A minibinder against a rosid dienelactone hydrolase domain protein

The target was a dienelactone hydrolase domain-containing protein from rosids, possibly a single domain of the full protein.

Target sequence: MLFCYTGEERMSSSECCSNPPTLNPSSCTGHVENLGGLDSYVTGSPHSKLALLLVSDVFGFEAPNLRKLADKVAAAGFFVVVPNFFNKDPYAPEDANRPLPVWIKDHRPDKGFEDAKLVLEALKRKGVSSIGAAGFCWGAKVVVELAKRALIQAAVLCHPTFVTVDDIKEVKVPISILGAEFDRISPPEVVKQFEEVLTAKSEVKSHVKIFPKVSHGWTVRYNVEDEAACKSAEEAHQDLLEWLLNHVKGVTSSL

Starting minibinder, 64 residues: MTKEELNEMIFIAAFMFDRSKLPEEVVKELDKILAKMHQASLDDDLDSLEKLLEEFVKLLEENQ

The site spanned loops and helices of the target, mixing nonpolar residues (L100, P101, F162, I185, V190) with charged ones (R108, D166, R184, E189). The binder faced it with helices 1 and 2. All structures and effects on binding were computed rather than measured, each verdict reflecting a structure prediction model's assessment of the interface. Every mutant was made from and compared with the current lead, initially the starting design.

1. The first mutant changed N to R at position 7, F to N at 11, F to R at 17 and D to R at 31, and was predicted to bind far worse. Binder F11 had rested on target T161, F162 and I185, while binder F17 and D31 had met target R184. No reliable pose emerged, but lost nonpolar packing and repulsion from that arginine were plausible causes.

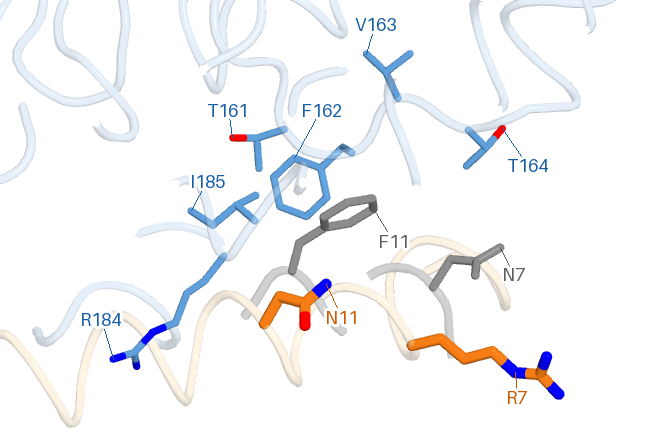
F to N at 11 and N to R at 7 near target F162, T164 and I185, with old side chains gray, new ones orange and target residues blue. Each close-up shows one of several predicted models, with close polar atoms joined by dashes; the text goes by what most predictions agree on, which may be fewer bonds.

2. With E to V at position 8, F to L at 15, K to A at 21 and L to F at 34, predicted affinity fell steeply. Valine could not keep binder E8's salt bridge to target R108, and leucine offered less surface where binder F15 had touched target C16, L100, T161 and I185. Either may have mattered, although the mutant could not be placed with confidence.

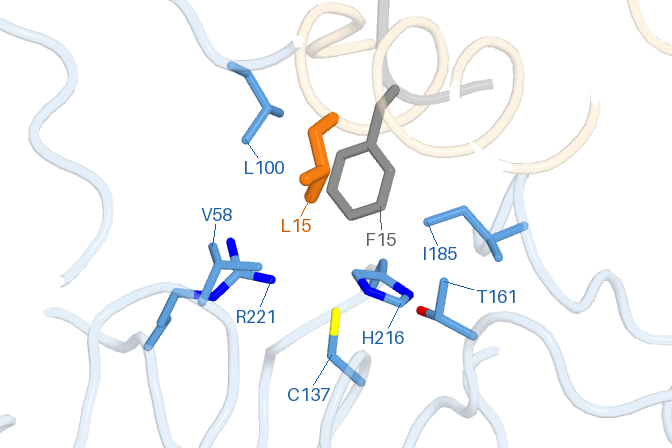
F to L at 15, with target V58, L100, T161 and I185.

3. Substituting F to Y at position 11 greatly reduced predicted binding. This helix 1 ring kept its partners and added a hydrogen bond to the backbone of target V163, but binder F17, L34 and H38 lost their contacts with target R184. Accommodating the hydroxyl apparently cost more than the new bond returned.

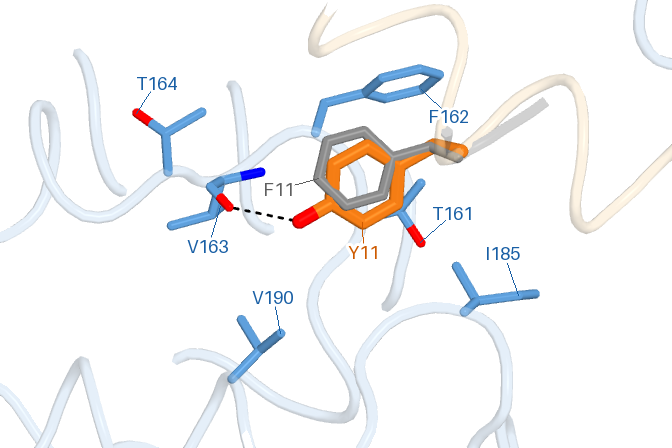
F to Y at 11, with target T161, F162, V163 and I185.

4. The mutant with K to H at position 3 was predicted to bind worse. A salt bridge from the start of helix 1 to target D166 disappeared, and the binder shifted. New packing elsewhere, including binder F15 against target Y91, evidently did not compensate.

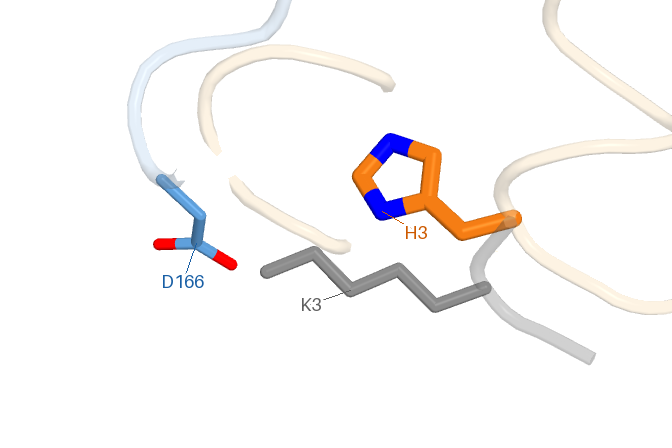
K to H at 3, with target D166.

5. After N to T at position 7, predicted binding was essentially unchanged. The helix 1 asparagine had lain against target T164, which threonine only grazed, suggesting that this contact contributed little. The substitution was not kept.

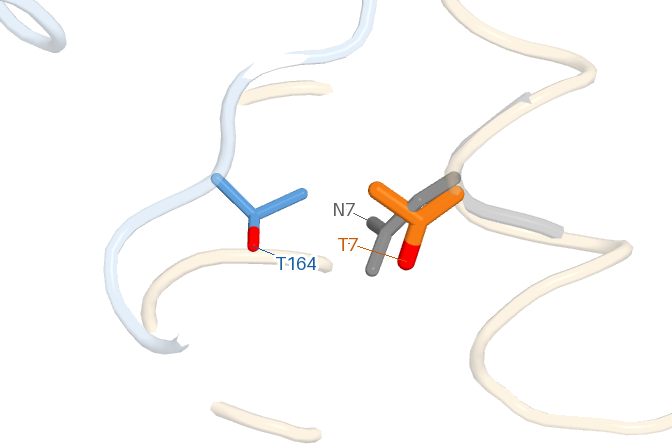
N to T at 7, with target T164.

6. Combining F to M at position 15, M to R at 16, K to Y at 21 and L to E at 34 sharply lowered predicted affinity. The substitutions removed a well-contacted ring and put charges where binder M16 and L34 had packed against target P101 and R184, respectively. Weaker nonpolar packing was a possible cause, but there was no dependable pose to check.

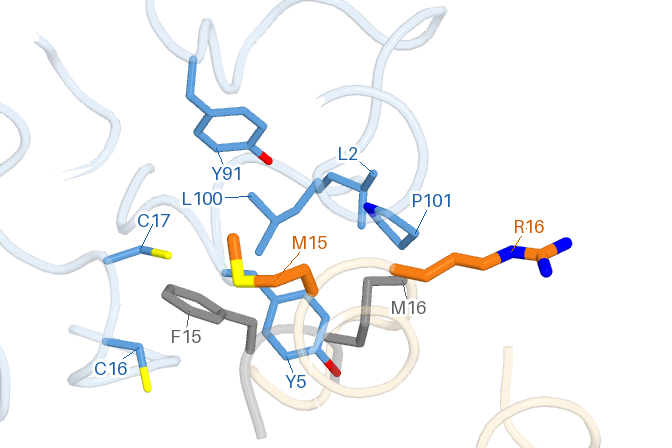
F to M at 15 and M to R at 16, overlaid on the earlier pose, with target C16, Y91, L100 and P101.

7. A mutant carrying N to Q at position 7, E to D at 8, A to I at 14 and M to I at 16 was predicted to bind much worse. Its placement was uncertain. Binder A14 had fitted against target R184 and I185, where isoleucine may have been too bulky, and the shorter acid at 8 may have struggled to reach target R108.

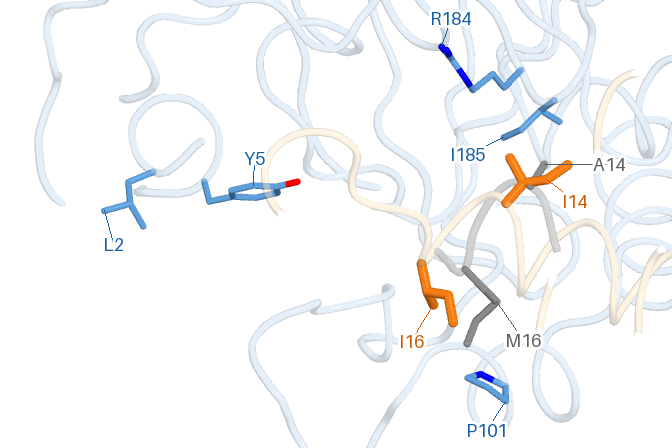
A to I at 14 and M to I at 16, with target P101, R184 and I185.

8. On changing F to I at position 11, predicted affinity fell. Isoleucine still met target F162 and I185 but no longer reached T161. Hydrophobicity alone seemed insufficient without the length and flat face of the ring.

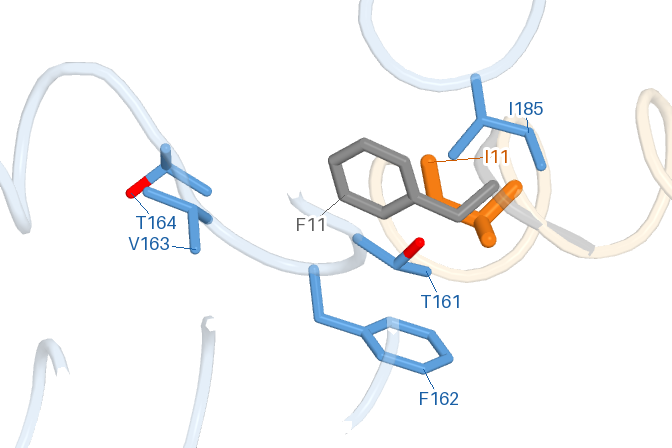
F to I at 11, with target T161, F162 and I185.

9. With N to S at position 7, I to F at 12, H to F at 38 and L to M at 42, predicted binding was greatly reduced. In helix 2, H38 had hydrogen-bonded to the backbone of target R184 while touching target P187 and V190. Phenylalanine could not supply that bond, though several substitutions and no trustworthy pose left the cause open.

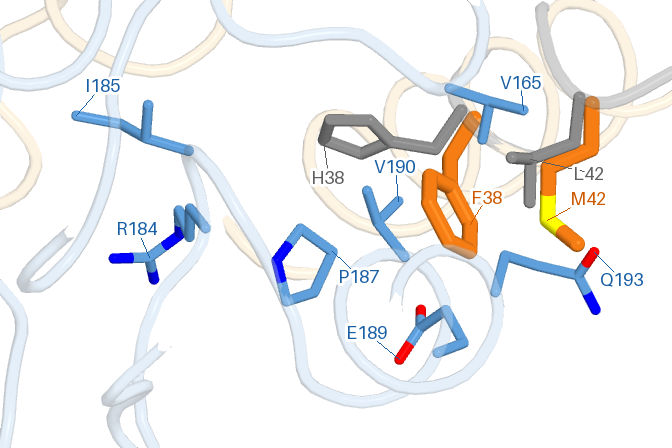
H to F at 38 and L to M at 42, overlaid on the earlier pose, with target R184, P187, V190 and Q193.

10. The mutant with F to W at position 15, M to E at 16, K to R at 32 and Q to R at 39 was predicted to bind better, and became the current lead. The larger ring at 15 kept target L100 and I185 and exchanged C16 and T161 for V58, F59 and Y91. Binder R39 formed a salt bridge with target E189, where glutamine had made no lasting contact. Binder position 16 still touched target P101, and position 32 stayed unengaged. The aromatic packing and new charge pair were the likeliest contributors, but neither was tested alone.

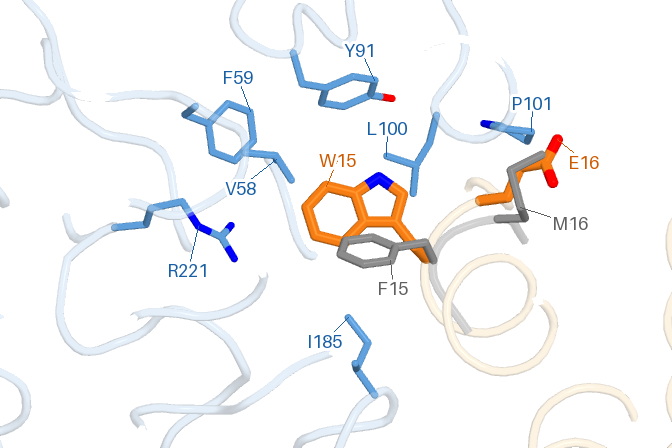
F to W at 15 and M to E at 16, with target V58, F59, Y91, L100 and P101.

11. Changing H to M at position 38 made predicted affinity fall sharply, leaving no credible pose. Like phenylalanine before it, methionine could not replace histidine's hydrogen bond to the backbone of target R184. This single substitution suggested a need for the polar ring.

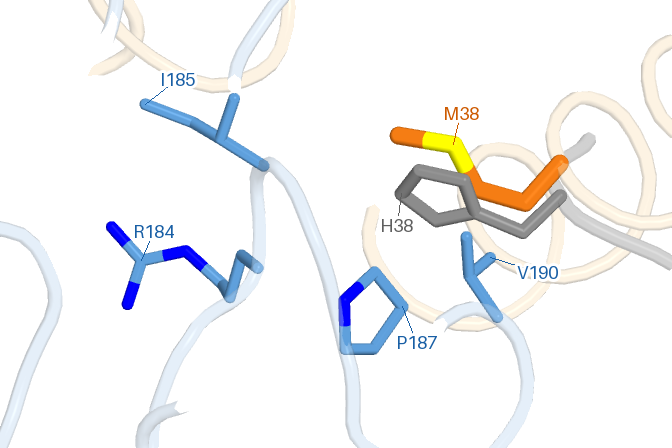
H to M at 38, with target R184, P187 and V190.

12. With V to T at position 27, predicted affinity rose, and the substitution was carried forward. Valine had made no steady contact from helix 2, and threonine merely brushed target R184. The pose shifted, however: binder F17 packed against that arginine, binder D18 formed a salt bridge with it, and the like-charged binder R19 moved away. The benefit was therefore probably indirect.

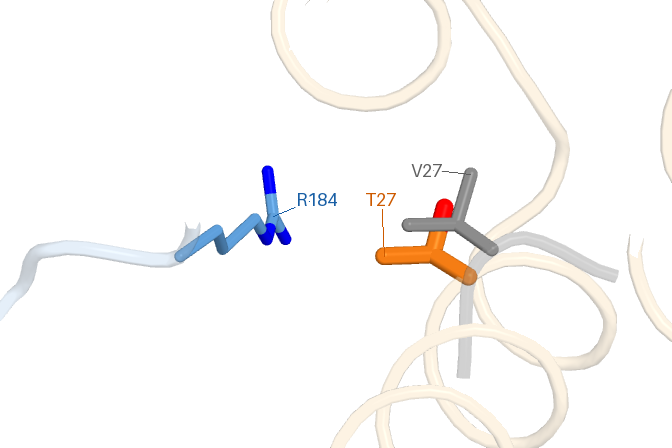
V to T at 27, with target R184.

13. The substitution R to N at position 19 improved predicted binding and joined the current lead. This helix 1 arginine had come to rest on target P93, whereas asparagine had no stable partner. The contacts did not explain the gain, though removing positive charge from the neighbourhood of target R184 may have helped.

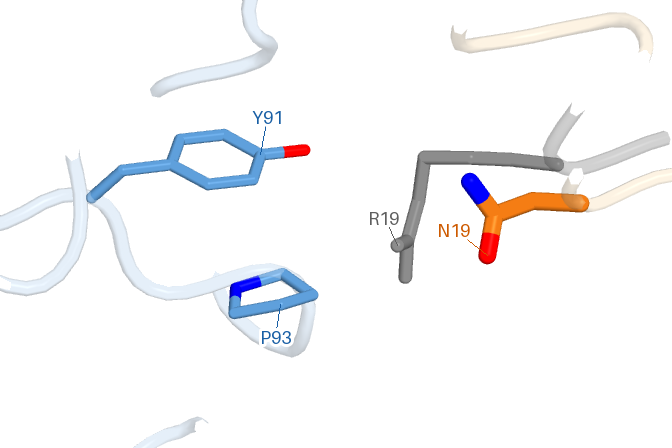
R to N at 19, with target Y91 and P93.

14. After L to F at position 34, the binder was predicted to bind worse. Both side chains met target R184 from helix 2, but binder D18 lost its packing against that residue. The larger ring may have crowded the group around the arginine.

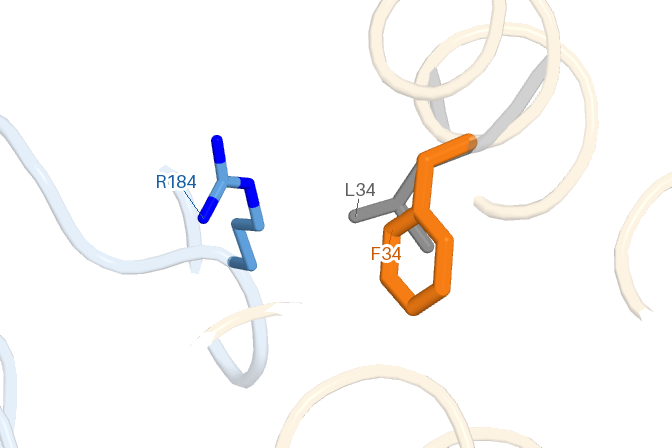
L to F at 34, with target R184 and the old binder overlaid on the new pose.

15. Together, F to D at position 11, F to I at 17, D to F at 18 and D to N at 31 severely reduced predicted binding. No convincing pose was found. Probable liabilities were a charge facing target L100, F162 and I185, and the removal of both salt bridges to target R184.

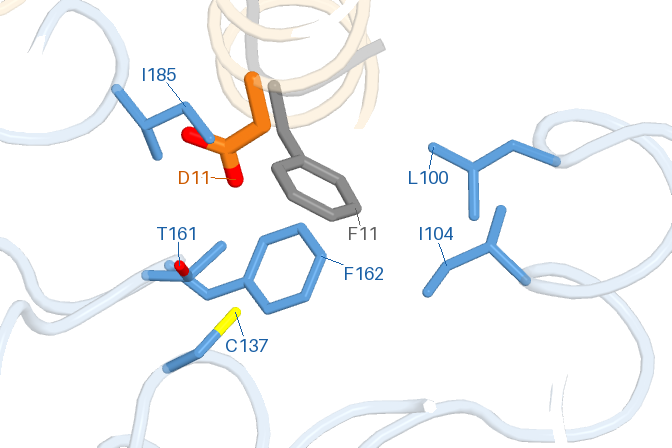
F to D at 11, overlaid on the earlier pose, with target L100, T161, F162 and I185.

16. Exchanging K to R at position 3 left predicted binding about the same, and lysine was retained. Arginine lost the salt bridge to target D166, just as histidine had. The bridge thus appeared dispensable, and histidine's penalty may have reflected the shifted pose or the loss of positive charge.

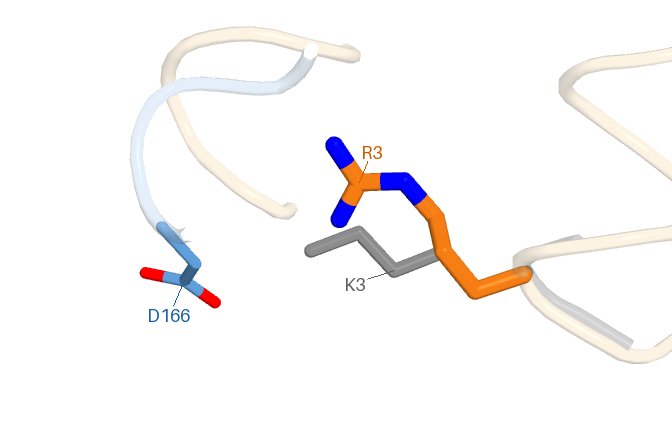
K to R at 3, with target D166.

17. With F to E at position 11, I to G at 12, F to M at 17 and T to I at 27, predicted affinity fell greatly. Glutamate hydrogen-bonded to the backbone of target F162 but lost target L100, and glycine gave up packing against target L100 and P101. The pose moved, and binder W15 parted from target F59. A charge in nonpolar surroundings and a helix-weakening glycine could both have contributed.

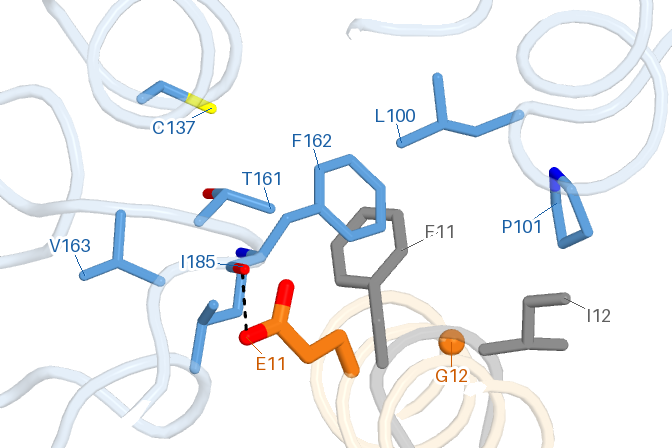
F to E at 11 and I to G at 12, with target L100, P101, F162 and I185.

The best design was mutant 13, which had a confidently modelled interface and was predicted to bind far better than the start. It carried F to W at position 15, M to E at 16, R to N at 19, V to T at 27, K to R at 32 and Q to R at 39.

Final sequence: MTKEELNEMIFIAAWEFDNSKLPEEVTKELDRILAKMHRASLDDDLDSLEKLLEEFVKLLEENQ

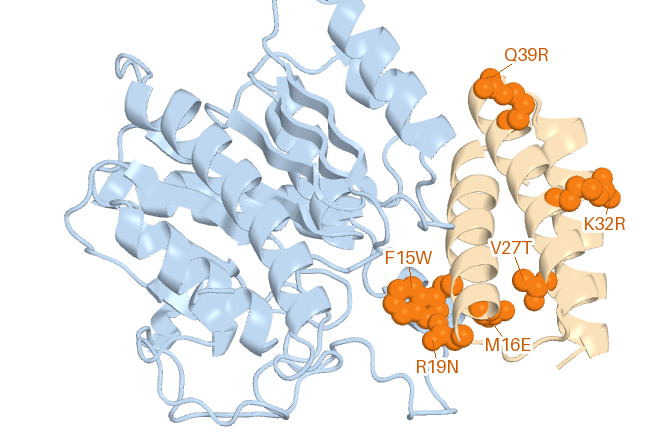
The final complex, with the target pale blue, the binder pale orange and side chains differing from the start as orange spheres.

The predictions favored a nonpolar face on binder helix 1: phenylalanine at 11 against target L100, T161, F162 and I185, supported by isoleucine at 12, a small residue at 14 and a large aromatic at 15 reaching target F59 and Y91. They also favored surrounding target R184 with acids at binder positions 18 and 31, packing from F17 and L34, and histidine at 38 to bond with its backbone. Binder E8 and R39 added charge pairs with target R108 and E189. Single substitutions supported F11, N19, T27, L34 and H38, while the other preferences rested on contacts and combined mutants. Position 3 tolerated arginine, and position 7 threonine. The changes to avoid were replacing binder F11 or H38, even with tyrosine at 11, adding bulk at 34, placing histidine at 3 and, probably, bringing positive charge near target R184.